Scientist: Which surface of Activator of Hsp90 ATPase homologue 1/2-like C-terminal domain-containing protein does this antibody Fv cover?

The target: MDSRTFLYTTYIATTPERLWQALTEPALTERYWGVSFESDWTEGSPLVWKQGGATMADPEQVVLSSDPYRQLAYTWHSFTQAWAKGVGLSEDVRAEIAAERRSAVTFDLEPQGSQVKLTVTHDFDPAGALHAMCSQGWPPILSSLKTLLETGEPLPAR

The starting Fv: VH: QVQLVQSGAEVKKPGASVKVSCKASGYTFKDYVMNWMRQAPGQGLEWMGWILPKDGETTYADKFQGRVTFTLDTSISTAYMELSRLRSDDTAVYYCARRSFRDGEGEFDKWGQGTLVTVSS VL: DVVMTQSPLSLPVTLGQPASISCRSSQSLVDVFGSNSLHWYLQKPGQSPQLLIYLASNRVWGVPDRFSGSGSGTDFTLKISRVEAEDVGVYYCMQSTSDQRTFGQGTKLEIK

Co-folded model of the target and the binder:
């Protein structure tokens, strides 16, 4: 009940299978997002995050839903001090977002002929620190995903 | 509602120390990082560092490392900044400010009223 | 340290006209979440600074919609669509991408 929500909808000239691949394959997520995952992507499975030379693994990092080519959902990674150092995030910011309830993201894929409607829903702690940061960051990341799928190259680094 | 009330103006001689207090009310003290800034007369803002109320961890701006100390008394929701070996160019208004990323709040969303510290021979 | 450079440093404006303030950083302010860790403050004469915009483009609750922030990476802009008398003061940008926060030099907005 108590949460903050980010909602974003975009349309990508691709197939559901290629979009699913771009959401799940480490080599692709690294290109547009800078994150790679280790998981078999089955519901309930562990989800290891890698970013900035750090590896985040803990029992709350799990796949929440995995319906291939239709829906993918998972919990966010822990905000460890090693990760923050690796990505250059200040300790006060890390401490604030680490105190929030773990967030979760859902990707909904809806085929529409030669394109796929992608809806991203990210639910956050109502305190809103991580919500504010991710709400600014998601549009460029998702635009880069779209550009990668449509042209073969992600958007230039910001 | 949310208030940061600082201690009063101080006059100090070079070589002395000053300790400025910042009493918080209207919010949960432990949930917000406390920052300190200063502003010399007619000059811009300068960040001095922060302290985490949860565990007392501090980070100081490089310029002040070795001269500044931040402390807390959480029982009275109060932060302190002590600056030692004062010089005339330490004359400034000193501010405390809290930090949060909550919607509508953001970095340094509430500031104290400022404390003028004058260092003169 | 990240150097923040504001321009102009002095900004005389006619009431009702737009104003634009630039802030440039010596390195990218994009954090790991894709946020721009750049914030705007107004210090009215004789007052403490007040936050206007956080994370480049988010207005603090209660800040009039004539204020807007934009930009990404190293180049940021604060715009006032129609300047009012209460907007007089010094505007500062500040970056928080690392533990060492730094402010711009300030832009003094005056009514001419």
């Amino acid at each position: 009940m108590d949460s903050r929500t980010f909602l974003y909808t975009t349309y990508i000239a691709t197939t559901p299978e290629r979009l699913w691949q771009a959401l799940t394959e480490p080599a692709l997520t690294e290109r547009y997002w800078g994150v790679s995952f280790e998981s078999d992507w089955t519901e309930g499975s562990p989800l290891v995050w890698k970013q900035g030379g750090a590896t985040m693994a803990d029992p709350e990092q799990v796949v929440l839903s995995s319906d291939p080519y239709r829906q993918l959902a998972y919990t966010w990674h822990s905000f460890t001090q090693a990760w923050a150092k690796g990505v250059g995030l200040s300790e006060d910011v890390r401490a604030e977002i680490a105190a929030e309830r773990r967030s979760a993201v859902t990707f909904d894929l809806e085929p529409q002929g030669s394109q796929v409607k992608l809806t991203v829903t990210h639910d956050f702690d109502p305190a809103g620190a991580l919500h504010a940061m991710c709400s600014q960051g998601w549009p460029p990341i998702l635009s880069s995903l779209k550009t990668l799928l449509e042209t073969g190259e992600p958007l230039p680094a910001r | 509602q949310v208030q940061l009330v600082q201690s009063g103006a101080e006059v100090k001689k070079p070589g002395a120390s000053v300790k400025v207090s910042c009493k918080a009310s209207g919010y949960t003290f432990k949930d917000y990082v406390m920052n300190w800034m200063r502003q010399a007369p007619g000059q811009g803002l300068e960040w001095m560092g922060w302290i985490l109320p949860k565990d007392g961890e501090t980070t100081y701006a490089d310029k002040f490392q070795g001269r500044v100390t931040f402390t807390l008394d959480t029982s009275i929701s109060t932060a302190y900044m002590e600056l030692s070996r004062l010089r005339s160019d330490d004359t400034a208004v000193y501010y405390c400010a809290r930090r949060s990323f909550r919607d509508g709040e953001g970095e340094f969303d509430k500031w104290g009223q400022g404390t003028l510290v004058t260092v003169s021979s | 340290d990240v150097v923040m450079t504001q321009s102009p440093l002095s900004l005389p404006v006619t009431l009702g006209q737009p104003a634009s303030i630039s802030c440039r950083s010596s390195q990218s302010l994009v954090d790991v979440f894709g946020s721009n860790s750049l914030h705007w403050y107004l210090q009215k004469p004789g007052q403490s600074p007040q936050l206007l915009i956080y994370l480049a483009s988010n207005r603090v609750w209660g800040v009039p919609d004539r204020f807007s922030g934009s930009g990404s990476g190293t180049d940021f802009t604060l715009k006032i669509s129609r300047v009012e008398a209460e907007d007089v003061g010094v505007y500062y940008c500040m970056q928080s991408t690392s533990d060492q926060r730094t402010f711009g030099q300030g832009t003094k907005l005056e009514i001419k």

Colleague: A mostly helical one, with acidic E91, D92 and E96 and a hydrophobic patch around W83 and M133. All structures and binding effects here are computed predictions rather than measurements. Binder residues carry HC or LC, for heavy or light chain; unmarked residues are the target's. Numbering is sequential along each chain.

Scientist: HC R102, in CDR-H3, rests against A127. Give me a call on HC R102P: keep, cut, or indifferent?

Colleague: Cut; predicted binding worsens greatly. No reliable pose emerges, but proline may distort the loop.

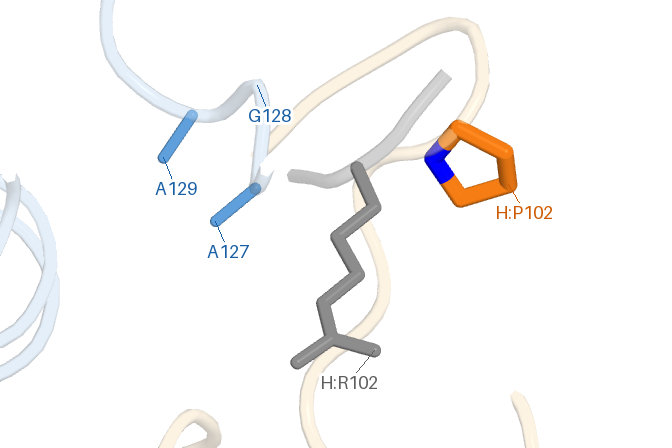
HC R102P near A127 and A129, with the old side chain gray, the new orange and target residues blue. These views use one predicted model apiece and draw its polar contacts as dashes; the text goes by what most predictions agree on, which may be fewer bonds.

Scientist: HC S100 hydrogen-bonds to E96. Would HC S100K tighten or loosen the grip?

Colleague: Loosen it, by prediction, leaving the pose uncertain. Despite its complementary charge, lysine may be too long.

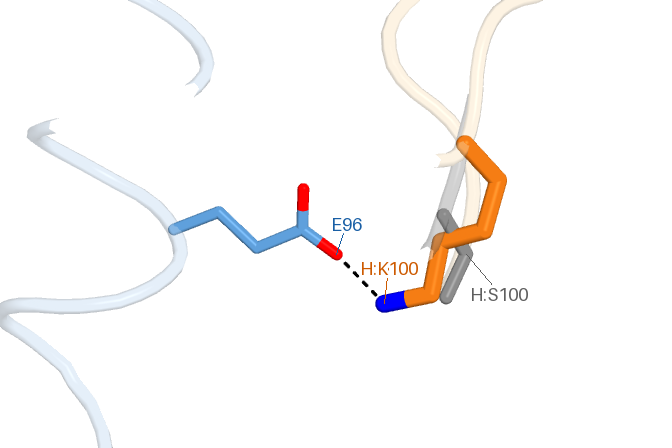
HC S100K beside E96.

Scientist: LC S35 touches M133 and hydrogen-bonds to its backbone, LC D99 grazes S90 and E91, and HC R102 meets A127. Classify HC R102F with LC S35V/D99S: affinity-enhancing, affinity-reducing, or neutral?

Colleague: Predicted to be strongly affinity-reducing. There is no dependable pose, and no single substitution can be blamed.

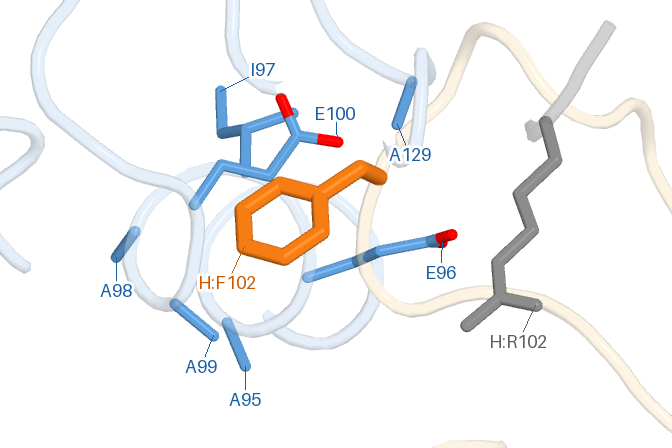
HC R102F overlaid on the earlier pose, with E96 and A129.

Scientist: LC S98, in CDR-L3, brushes S90. Is LC S98Q an upgrade or a downgrade?

Colleague: A predicted upgrade, so it becomes the baseline, the design to build on. Glutamine also just brushes S90. Elsewhere, LC F33 gains a backbone hydrogen bond with G137 and HC R102 leaves A127, so the benefit may be indirect.

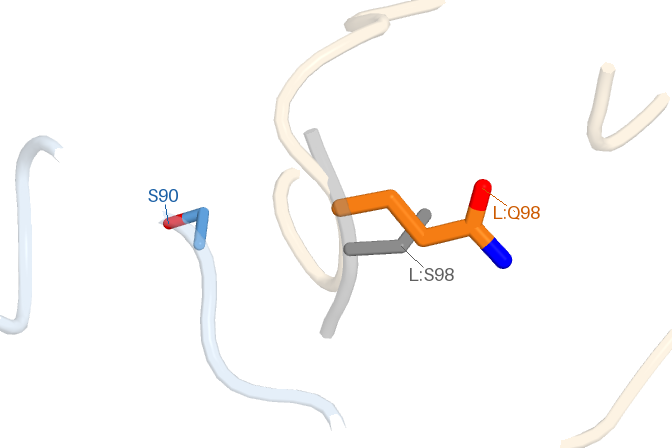
LC S98Q beside S90.

Scientist: HC L52 lies against D92, HC D103 skims R4 and A127, and LC S35 now skims M133 and Q136. Is HC L52Y/D103P with LC S35R stronger or weaker than the baseline?

Colleague: Much weaker, as modelled. No trustworthy pose shows whether added bulk or the proline matters.

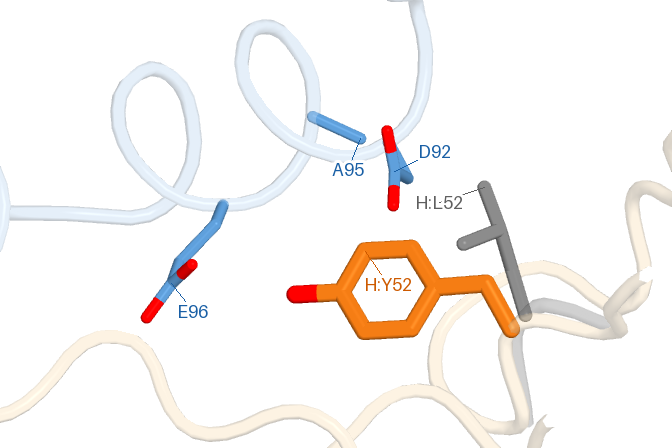
HC L52Y overlaid on the earlier pose, with D92, A95 and E96.

Scientist: Take just that CDR-L1 serine near M133 and Q136. Is LC S35E something I'd regret ordering?

Colleague: Probably; predicted binding gets far worse. The pose is unresolved, but this spot may have little tolerance for size or charge.

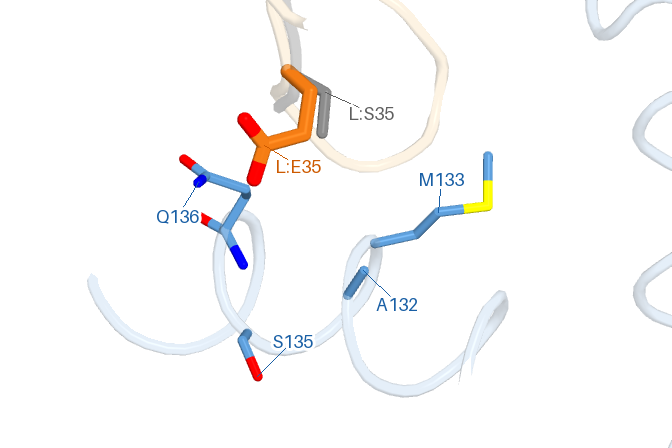
LC S35E overlaid on the earlier pose, with M133 and Q136.

Scientist: LC R101, in CDR-L3, forms a salt bridge with D92. Keep or cut LC R101P?

Colleague: Cut; computed binding worsens. No clear pose results, and proline cannot supply that charge pair, which likely explains the drop.

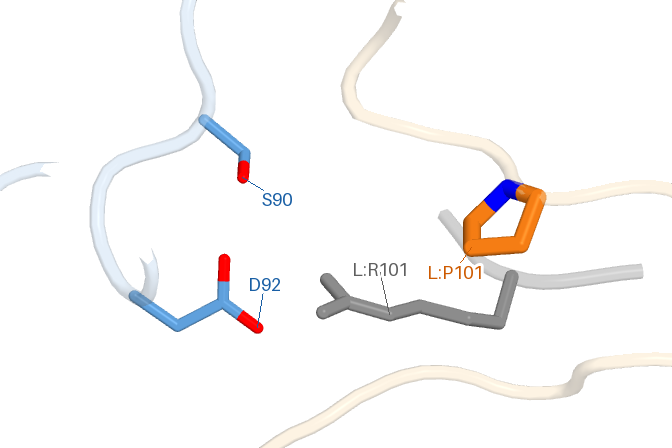
LC R101P with S90 and D92.

Scientist: LC F33 nestles among W83, L89, I97, L130, M133 and C134, its backbone bonded to G137. Would LC F33V tighten or loosen the grip?

Colleague: Loosen it, in the prediction. The pose shifts, with valine against G137 and making a backbone hydrogen bond to R158. It seems too small to fill the ring's hydrophobic pocket.

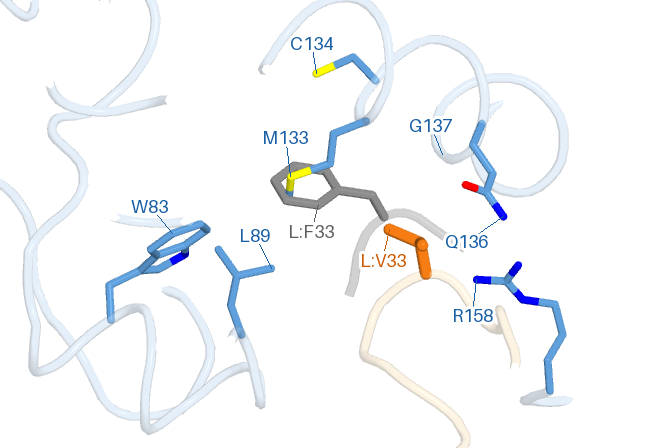
LC F33V with W83, M133, G137 and R158.

Scientist: LC D31, in CDR-L1, lightly contacts M133. How would you classify LC D31N?

Colleague: Affinity-enhancing, as computed, and carried forward. Its own contact stays faint, but LC S35 settles against M133 and Q136, and LC F33 reaches F79 while losing its G137 bond. Removing a charge beside a hydrophobic patch may help the loop sit closer.

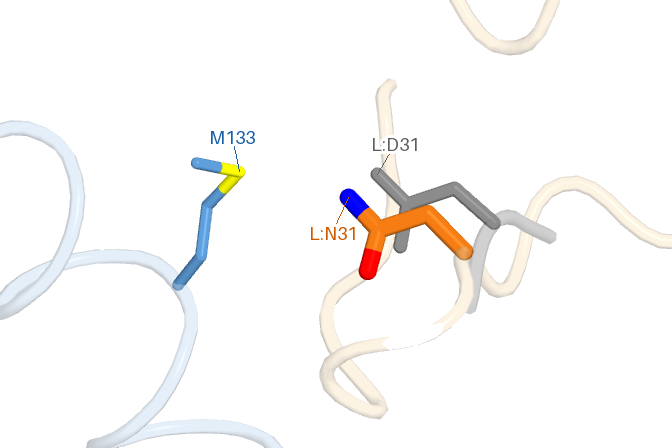
LC D31N beside M133.

Scientist: HC V33, in CDR-H1, presses on D92. Is HC V33A an upgrade or a downgrade?

Colleague: An upgrade in predicted binding, and the new baseline. Alanine hardly reaches D92, while HC F101 gains contact with V93. A smaller side chain may give that helix room.

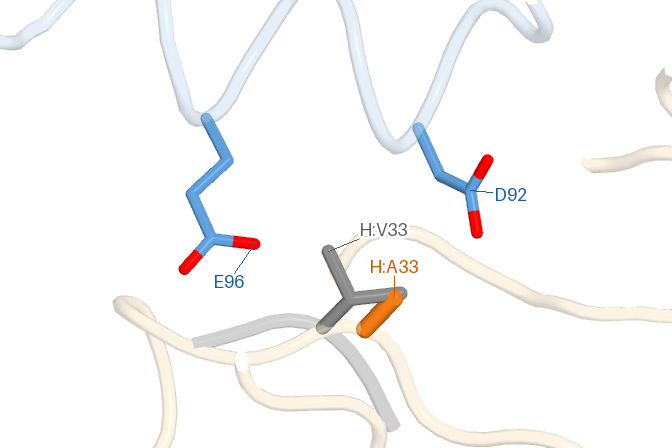
HC V33A with D92 and E96.

Scientist: HC E57 sits near the similarly charged E91, HC E105 has no lasting contact, and LC S35 touches M133 and Q136. Is HC E57K/E105L with LC S35A stronger or weaker?

Colleague: Stronger, by prediction; all three join the baseline. Lysine rests on E91, leucine finds no steady partner, and alanine retains both contacts, though LC S57 loses a hydrogen bond to Q136. Relieved repulsion is plausible, but this trial isolates no substitution.

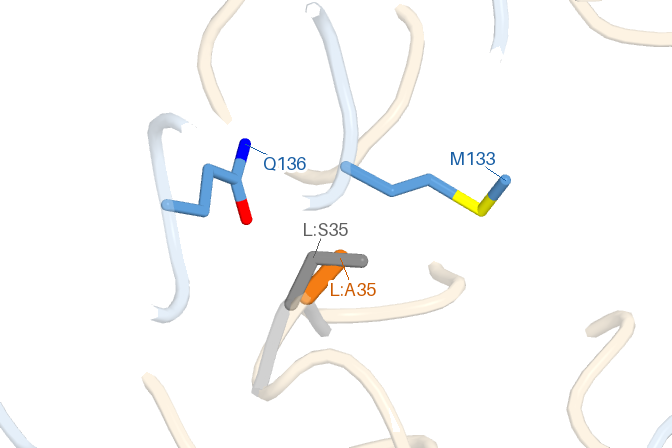
LC S35A with M133 and Q136.

Scientist: HC S100 still hydrogen-bonds to E96. Would I regret ordering HC S100R?

Colleague: Probably; modelled binding gets worse. Arginine only grazes E96, HC R99 loses its hold on V93 and the D92 backbone, and HC D103 loses its backbone bond with A127. As with lysine, a long side chain seems to fit poorly.

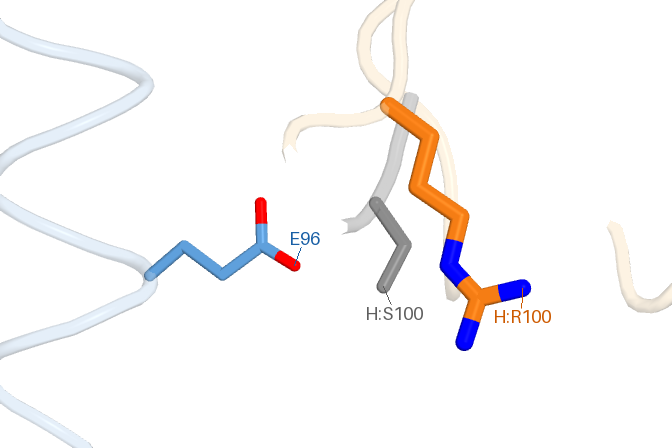
HC S100R beside E96.

Scientist: LC T97, in CDR-L3, skims G88, L89 and S90. Your call on LC T97V?

Colleague: Indifferent; predicted binding is about flat, so threonine stays. Valine skims only G88, suggesting the hydroxyl contributes little.

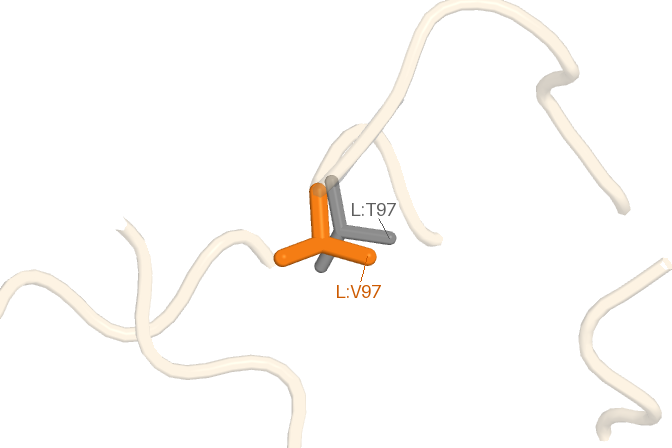
LC T97V, with no target residue close enough to draw.

Scientist: LC R101 still pairs with D92. Would LC R101N tighten or loosen the grip?

Colleague: Loosen it greatly, as predicted. Asparagine makes no stable contact, and HC R99 loses its E96 salt bridge, D92 backbone bond and V93 contact. New packing by HC F101 and HC L105 apparently cannot compensate for the missing charge pairs.

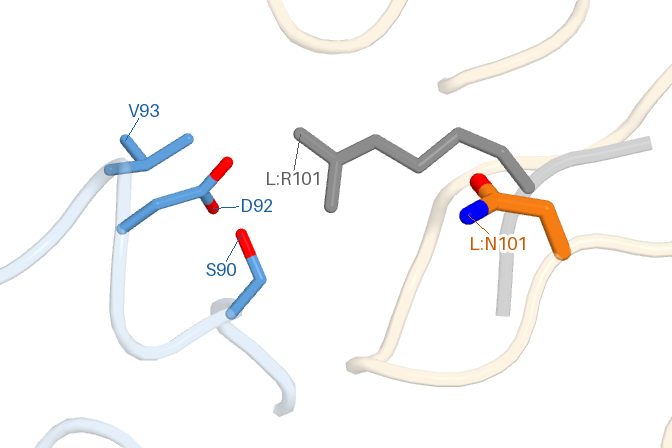
LC R101N with S90, D92 and V93.

Scientist: HC F101 contacts V93, A129 and M133, with a backbone bond to E96. Framework LC Y54 brushes A132, and LC L55 contacts A132 and M133, with a backbone bond to Q136. Classify HC F101L with LC Y54F/L55Y.

Colleague: Affinity-reducing, by prediction. Both backbone bonds survive, but HC L101 now lies against E96 and A129, LC F54 has no steady partner, and LC Y55 keeps M133 without A132. Thinner hydrophobic packing may be responsible.

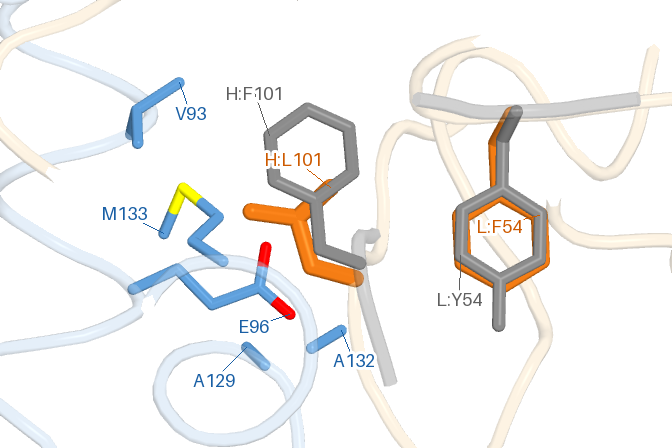
HC F101L and LC Y54F with V93, E96, A129, A132 and M133.

Scientist: And replacing only that ring against V93, A129 and M133: is HC F101L an upgrade or a downgrade?

Colleague: Neither; a predicted sideways move, so phenylalanine stays. Leucine keeps just the backbone bond to E96. The ring looks dispensable, which points to the LC substitutions, or the combination, for the previous loss.

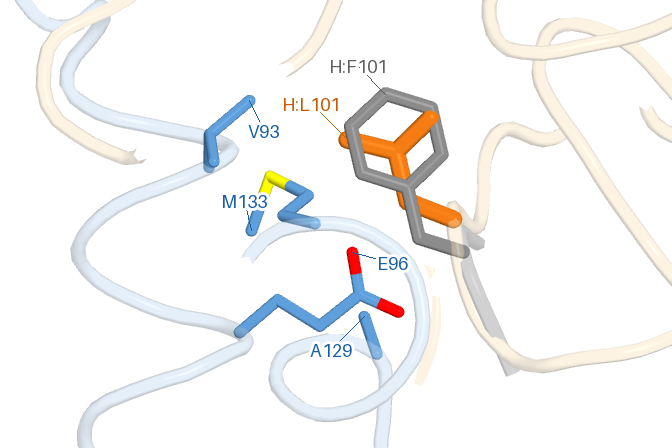
HC F101L with V93, E96, A129 and M133.

Scientist: Which design comes out best?

Colleague: HC V33A/E57K/E105L with LC D31N/S35A/S98Q, predicted to bind far better than the start: VH: QVQLVQSGAEVKKPGASVKVSCKASGYTFKDYAMNWMRQAPGQGLEWMGWILPKDGKTTYADKFQGRVTFTLDTSISTAYMELSRLRSDDTAVYYCARRSFRDGLGEFDKWGQGTLVTVSS VL: DVVMTQSPLSLPVTLGQPASISCRSSQSLVNVFGANSLHWYLQKPGQSPQLLIYLASNRVWGVPDRFSGSGSGTDFTLKISRVEAEDVGVYYCMQSTQDQRTFGQGTKLEIK

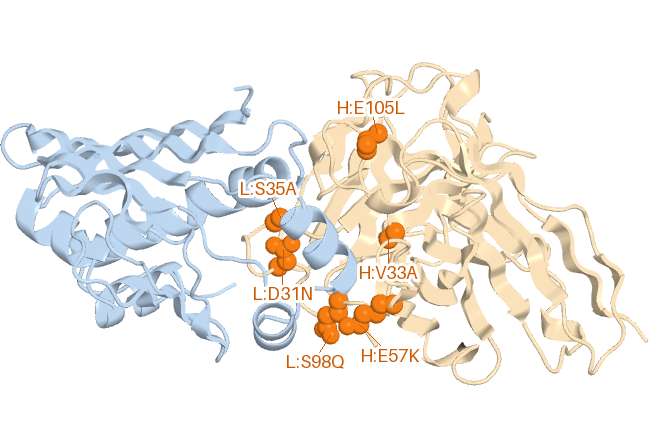
The final complex, with the target pale blue, the binder pale orange and substituted side chains as orange spheres.

Scientist: So what does this target want from a binder?

Colleague: The predictions favor positive charge facing the acidic helix: arginine at LC 101 for D92, alongside HC R99, which bridges D92 and E96 but goes untested. For the patch around W83 and M133, they favor a large hydrophobic ring at LC 33. They also prefer small residues at HC 33, HC 100 and probably LC 35, and neutral amides at LC 31 and LC 98. Lysine at HC 57 has support only in combination.

They disfavor proline at HC 102, glutamate at LC 35, and lysine or arginine at HC 100. Even on an acidic surface, positive charge seems to help only where the side chain fits.